# Shaping a nanobody against a pyrin domain

Target sequence: MTSPQLEWTLQTLLEQLNEDELKSFKSLLRALPLEDVLQQTRWSEVEEADGKKLAEILIHTSSENWIRSATVTVLEEMNLTELCKMAKAEMLVRPPP

Starting nanobody: QVQLVEYGGGSVQAGGYLRLSCVASGSTFTSLATGWYRQAPGKERELVASIFRSGITFYADSVKGRFTISRDNAKNTVYLQMNSLKPEDTAVYYCAAIYPHDPDDFYWGQGTQVTVSS

Co-folded model of the target and the binder:
């Protein structure tokens, strides 16, 4: 999956969260080891970000592996079972060798 | 309404150990996540270790193998065992947690000083 495809997938997942769920997602990200670029440059933008903006921030500040792992972990901890299944299916598939 | 209080900070020599406790009051729920963060003078606050409701844990690379986070839900307490302490571990340590009833805010403790001298 390319970075533009990953960004679109992430945006699609995040836009399915209601307002409270998006706030929870953002708060739980802070309990993960953030990559340096995100923490140092754009973390302040996260509080006000909608799902589209949050996807853009994460794609431009964090590795694809971190984004995949963080998204699945947080959705799982929020008990969002259907979104977590979708994230695992759409984001954790690796390109064939 | 949820209050977190840190215990166990202090001064030790390099190579020593400390155990921090984060005791929560005013909550009837296991946190969604609890983390230990630290802030050294002139630096930004950084995550040291976290434990999620499921029990999965995360550590900053700088503390892996030396620090261990654990939880006792019966006591509403999260611990940070800090072994093989180094002068660069000197910081104010804060615990913070997110709860299901107020998921859009971290609840923060007031912090406890850890000083590691050569």
């Amino acid at each position: 999956m390319t970075s533009p495809q990953l960004e679109w997938t992430l945006q699609t997942l995040l836009e399915q969260l209601n307002e409270d769920e998006l706030k929870s997602f953002k708060s739980l990200l802070r309990a993960l080891p953030l990559e340096d670029v995100l923490q140092q440059t754009r973390w302040s933008e996260v509080e006000e970000a909608d799902g589209k903006k949050l996807a853009e921030i994460l794609i431009h500040t964090s590795s694809e592996n971190w984004i995949r792992s963080a998204t699945v972990t947080v959705l799982e901890e929020m008990n969002l079972t259907e979104l977590c299944k979708m994230a695992k299916a759409e984001m954790l598939v690796r390109p064939p060798p | 309404q949820v209050q977190l209080v840190e215990y166990g900070g202090g001064s030790v020599q390099a190579g020593g150990y400390l155990r921090l406790s984060c005791v929560a009051s005013g909550s009837t729920f296991t946190s969604l996540a609890t983390g230990w963060y630290r802030q050294a003078p002139g630096k930004e606050r950084e995550l040291v270790a976290s434990i999620f409701r499921s029990g999965i844990t995360f550590y900053a690379d700088s503390v892996k193998g030396r620090f261990t986070i654990s939880r006792d839900n019966a006591k509403n307490t999260v611990y940070l065992q800090m072994n093989s302490l180094k002068p660069e571990d000197t910081a104010v340590y804060y615990c913070a947690a997110i709860y299901p009833h107020d998921p859009d805010d971290f609840y923060w403790g007031q912090g406890t000083q850890v000083t590691v001298s050569s």

The target comes from a pyrin domain-containing protein of Catarrhini, the Old World monkeys and apes. The site spans a helical stretch from D20 to A31, the loop residues L32 and P33, and a second stretch from T73 to N79. The nanobody, our binder, meets it with CDR2, CDR3 and part of its framework.

All structures and binding effects here are computed, and none is measured. Numbering runs sequentially along each chain and follows no antibody scheme. Replacements are always in the binder, and each candidate is built on and compared with the incumbent, the best design so far.

## 1. R53H

In CDR2, R53 hydrogen-bonds to the backbone of target E77. Would the R53H candidate bind less well than the incumbent?

Result: Yes, it is predicted to bind far less well. H53 only grazes E77. Histidine is shorter and mostly uncharged, so it probably suits this acidic spot poorly.

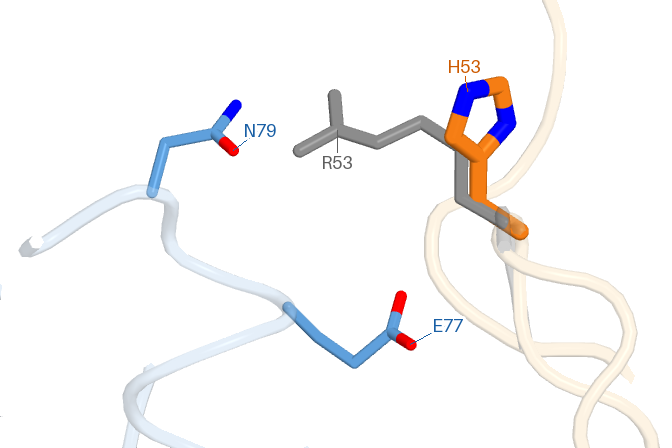
R53H near target E77 and N79, with the old side chain gray, the new one orange and target residues blue. In every panel, a dashed line is a polar contact in that particular model; the text counts only contacts that most of the models share.

## 2. S54F

S54, also in CDR2, hydrogen-bonds to target E77 through both backbone and side chain. Is S54F a neutral change for binding?

Result: No, it is computed to be very detrimental, and the candidate has no reliable pose. Phenylalanine removes the hydroxyl and probably crowds a polar contact.

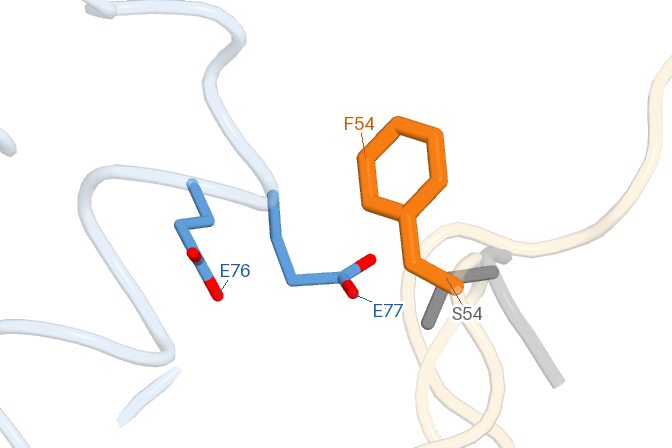
S54F beside target E76 and E77.

## 3. F58L

The CDR2 residue F58 rests against target L32, P33 and T73. What would you expect from F58L?

Result: Expect much weaker binding. The complex cannot be modelled with confidence. Leucine remains hydrophobic, which suggests that this patch also needs the ring's breadth or shape.

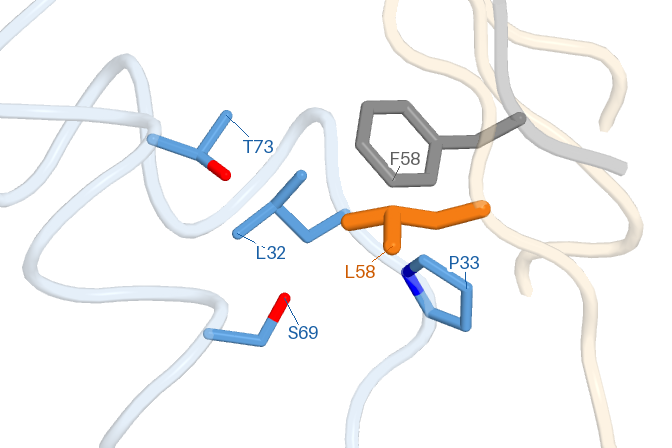
F58L with target L32, P33, S69 and T73.

## 4. F52N

F52 in CDR2 lies against target A31, L32 and E77. Would F52N bind less well than the incumbent?

Result: Yes, far less well, by prediction. No dependable pose emerges. A small polar amide is probably a poor cover for the nonpolar surface of A31 and L32.

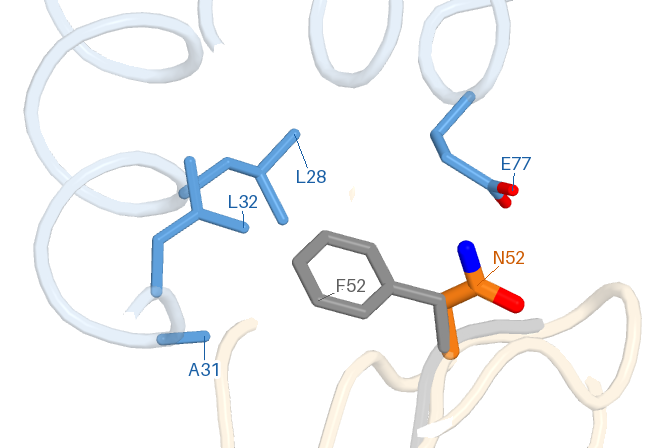
F52N laid onto the earlier design's pose, with target L28, A31, L32 and E77.

## 5. I98R

In CDR3, I98 packs against target S27 and L28. Is I98R neutral for binding?

Result: No, the predicted loss is large, and the binder's placement becomes uncertain. Arginine may be too long here, and burying its charge beside a leucine would be costly.

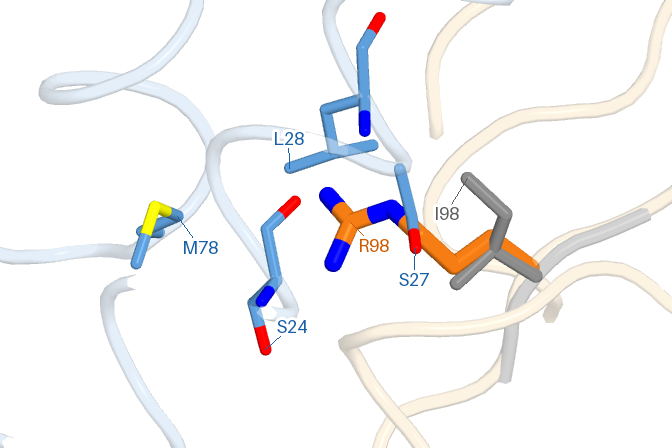
I98R laid onto the earlier design's pose, with target S24, S27, L28 and M78.

## 6. S50Y

The CDR2 residue S50 sits against target A31 and hydrogen-bonds to its backbone. What should happen with S50Y?

Result: Expect much weaker binding, with no trustworthy pose. Tyrosine keeps a hydroxyl but carries it on a bulky ring, which probably cannot fit so near the target backbone.

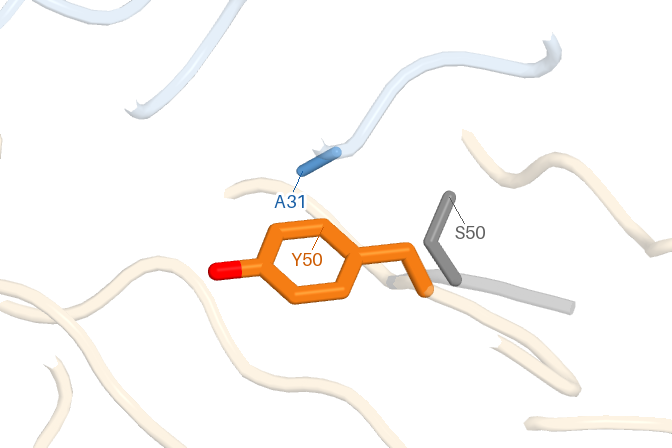
S50Y next to target A31.

## 7. H101G

H101 in CDR3 has no lasting contact with the target. Would H101G bind less well than the incumbent?

Result: No, it is predicted to bind better, and it becomes the incumbent. G101 makes no steady contact either, but binder W108 now packs against target R30. Glycine may let the loop adopt a more favorable shape, though the contacts do not establish this.

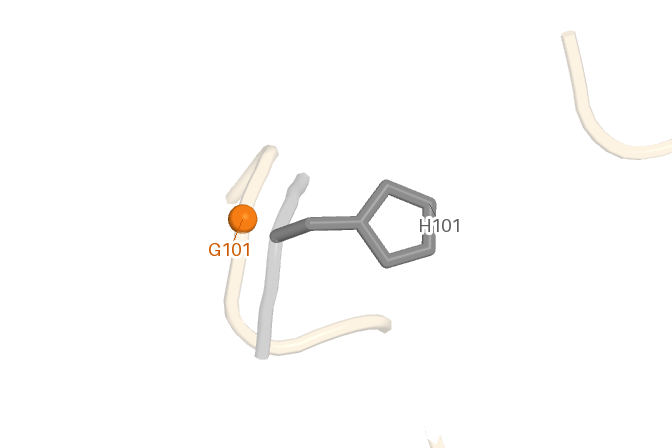
H101G, with no target residue close enough to draw.

## 8. F52I

In the incumbent, which carries H101G, F52 touches target L28, A31, L32 and E77. Is F52I a neutral change?

Result: No, it is computed to be highly detrimental and yields no convincing pose. Isoleucine fares poorly just as asparagine does, so hydrophobicity alone seems insufficient without the broad ring.

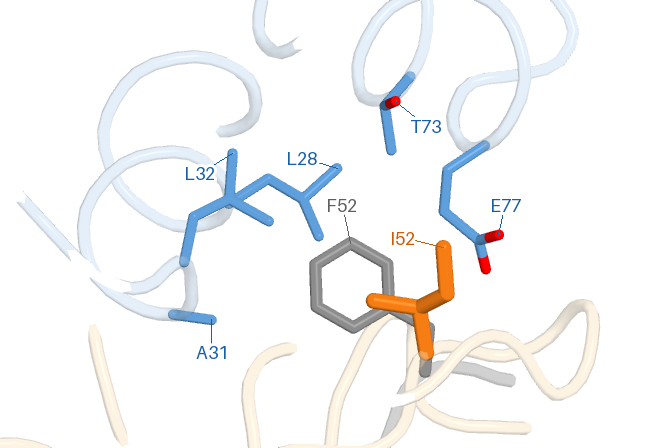
F52I among target L28, A31, L32, T73 and E77.

## 9. R53Y

R53 now only brushes target E77 and N79. What would you expect from R53Y?

Result: Expect weaker binding. The backbone of Y53 hydrogen-bonds to E77, but binder F52, F106 and W108 lose their packing on target A31, S27 and R30, respectively. The rigid, uncharged ring may shift how the whole binder sits.

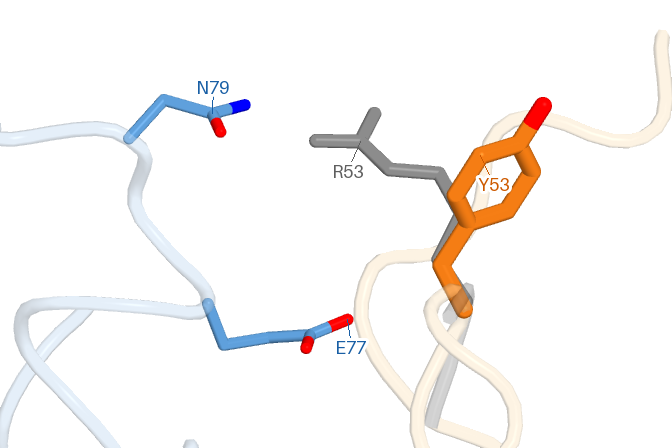
R53Y near target E77 and N79.

## 10. R53N+F58K

R53 lies at the fringe of target E77 and N79, while F58 covers target L32, P33 and T73. Would R53N+F58K bind less well than the incumbent?

Result: Yes, the predicted drop is large. N53 makes a backbone hydrogen bond to E77, and K58 reaches L32 and P33 but not T73. Losing the arginine or the ring could be responsible, and this pair cannot separate them.

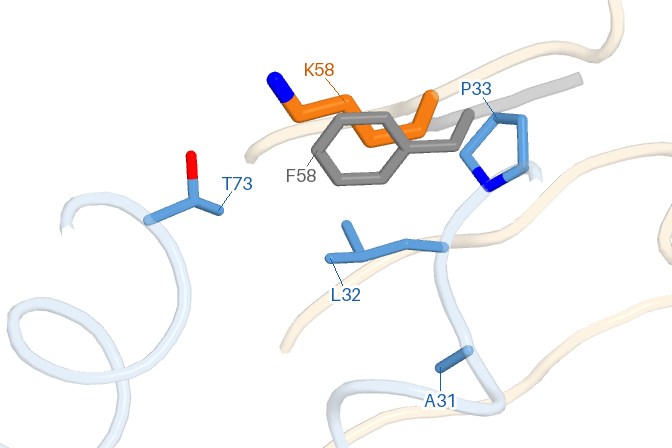
F58K with target A31, L32, P33 and T73.

## 11. P103S

P103 in CDR3 leans on target S24. Is P103S neutral for binding?

Result: No, it is modelled as very detrimental. S103 has no steady contact, and binder I98 loses its packing on target L28. Proline restricts the backbone, so it probably holds the loop in shape as well as touching the target.

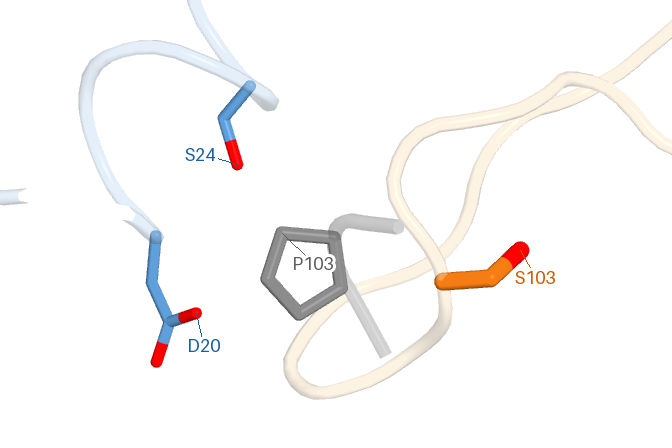
P103S near target D20 and S24.

## 12. D102S+D104A

In CDR3, D102 has no steady target contact, while D104 packs against target K23 and forms a salt bridge with it. What would you expect from D102S+D104A?

Result: Expect stronger binding, and both replacements join H101G in the incumbent. S102 packs against target D20, the backbone of A104 hydrogen-bonds to target S24, and binder P103 gains contact with K23. Shedding negative charge may let the loop approach the acidic D20, outweighing the lost salt bridge. Neither replacement can be credited alone.

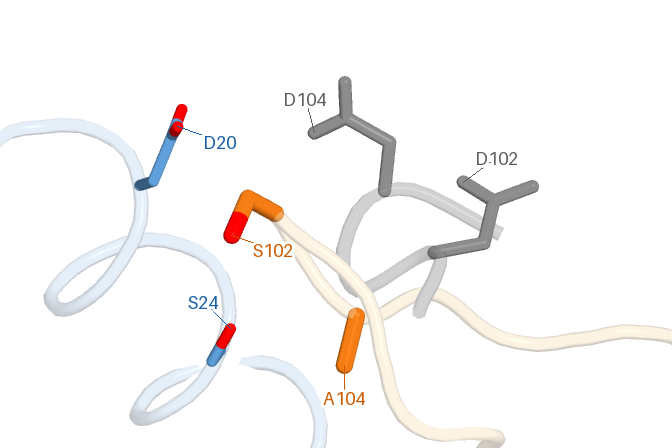
D102S+D104A near target D20 and S24, with the old binder laid onto the new pose.

## 13. R53D

In this incumbent, R53 again hydrogen-bonds to the backbone of target E77. Would R53D bind less well?

Result: Yes, it is predicted to bind far less well. D53 scarcely reaches E77. Aspartate lacks arginine's length and hydrogen-bond donors, and its charge probably repels the glutamate.

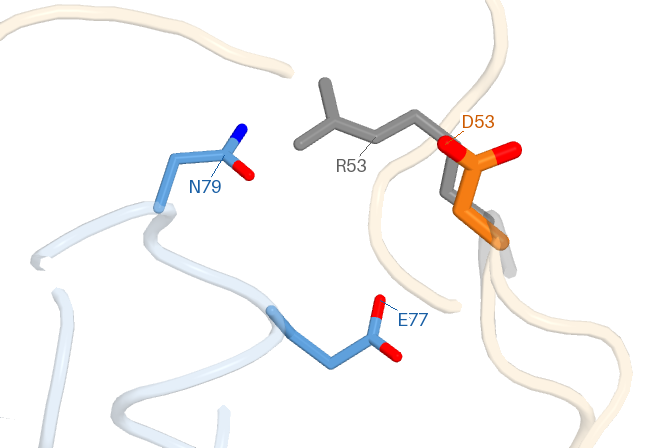
R53D near target E77 and N79.

## 14. F52N

F52 still packs against target A31, L32 and E77. Is F52N neutral now that CDR3 has changed?

Result: No, the computed loss is again large, with no reliable pose. The revised CDR3 apparently cannot make up for the missing ring.

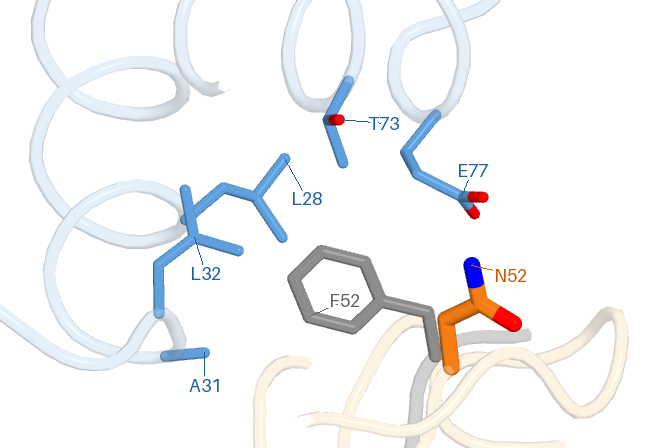
F52N laid onto the earlier design's pose, with target L28, A31, L32, T73 and E77.

## 15. D105R

In the incumbent, D105 of CDR3 forms a salt bridge with target K23. What would you expect from D105R?

Result: Expect roughly unchanged binding, so the incumbent stays. R105 has no steady contact, while binder F52 gains packing on target T73. The salt bridge may be worth little, as exposed ones often are, or the new packing may offset its loss.

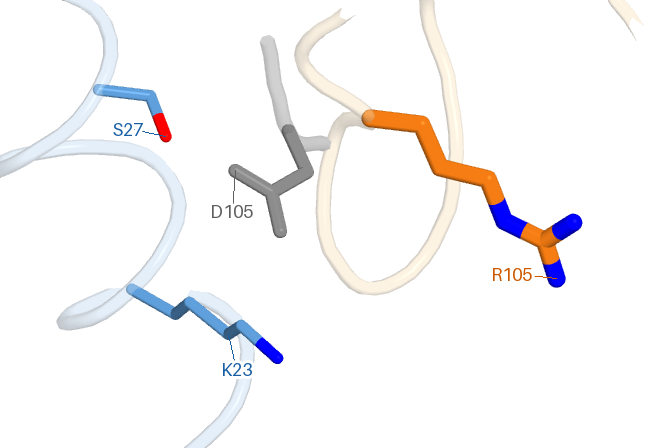
D105R near target K23 and S27.

## 16. F52T

The ring of F52 spans target A31, L32 and E77. Would F52T bind less well than the incumbent?

Result: Yes, far less well in the prediction, and the pose is again uncertain. Like asparagine and isoleucine, threonine probably cannot fill the space the ring occupies.

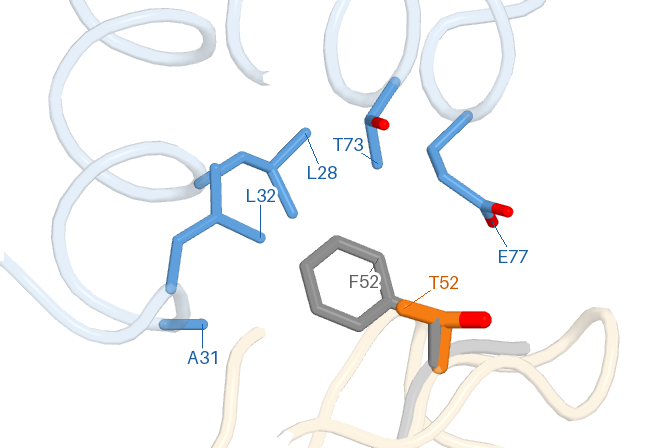
F52T laid onto the earlier design's pose, with target L28, A31, L32, T73 and E77.

## 17. I56N

I56 in CDR2 makes only glancing contact with target E77. Is I56N a neutral change?

Result: No, it is predicted to be beneficial and is carried forward. N56 has no steady contact, but binder F52 gains packing on target T73, and R53 adds packing and a backbone hydrogen bond with E77. Meanwhile, binder I98 leaves target S27 and L28, and P103 loses its packing on K23. A polar residue may suit this edge position and let CDR2 settle closer.

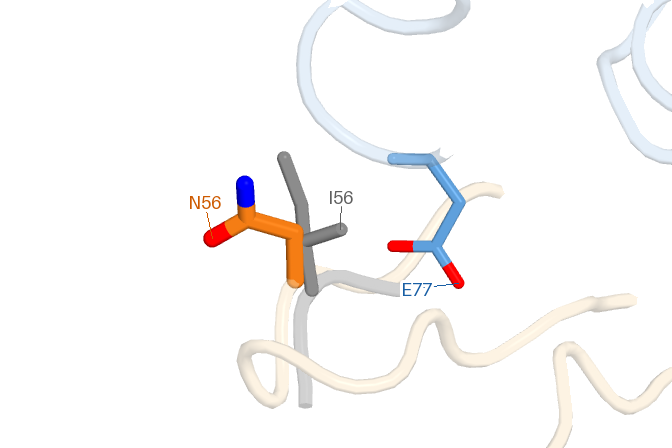
I56N beside target E77.

## 18. T30I+D105R

Neither T30 in CDR1 nor D105 in CDR3 steadily touches the target in this incumbent. What would you expect from T30I+D105R?

Result: Expect weaker binding, so the incumbent stays. Neither new residue makes a steady contact. Binder S54 and N56 gain hydrogen bonds to target E77, and I98 regains target S27, but R53 loses its hydrogen bonds to E77 and F52 leaves T73. The cause of this rearrangement is unclear. D105R alone is about neutral on the earlier incumbent, but that does not isolate T30I here.

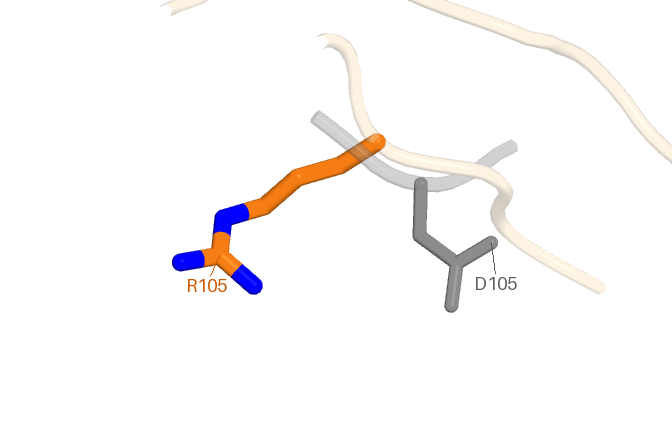
D105R, with no target residue close enough to draw.

## What this target wants

The best design is I56N+H101G+D102S+D104A. It is predicted to bind far better than the starting nanobody, with a confidently modelled interface.

Final sequence: QVQLVEYGGGSVQAGGYLRLSCVASGSTFTSLATGWYRQAPGKERELVASIFRSGNTFYADSVKGRFTISRDNAKNTVYLQMNSLKPEDTAVYYCAAIYPGSPADFYWGQGTQVTVSS

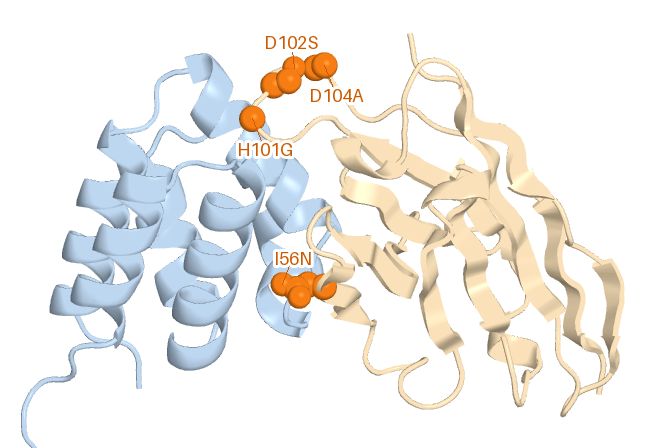
The final complex, with the target pale blue, the binder pale orange and side chains that differ from the start as orange spheres.

The predictions favor an aromatic core over the target's nonpolar patch. In the final model, binder F52 covers target L28, A31, L32, T73 and E77, while F58 covers L32, P33 and T73. Binder S50 hydrogen-bonds to the backbone of target A31 and appears to need a small side chain. In the framework, L47 packs against target A31, L32 and P33, and Y37 hydrogen-bonds to the backbone of target R30, though neither is varied here.

At target E77, the predictions favor a long, positively charged partner. Binder R53 ends with hydrogen bonds, packing and a salt bridge there, and every candidate replacing it fares worse. Nearby, serine is preferred to phenylalanine at binder position 54, and asparagine to isoleucine at 56.

In CDR3, they favor glycine at 101, proline at 103, and the small, uncharged pair S102 and A104. In the final model, the backbones of G101 and P103 hydrogen-bond to target S24 and K23, respectively. Binder P100 packs against target E77, P103 against D20, and F106 against S27. A salt bridge to K23 appears dispensable.

The predictions argue against giving up the rings at binder positions 52 and 58, adding bulk at 50 or 54, placing arginine at 98, or removing R53 or P103. They favor keeping that core and adjusting the residues around it, where a replacement can help without making a steady contact itself.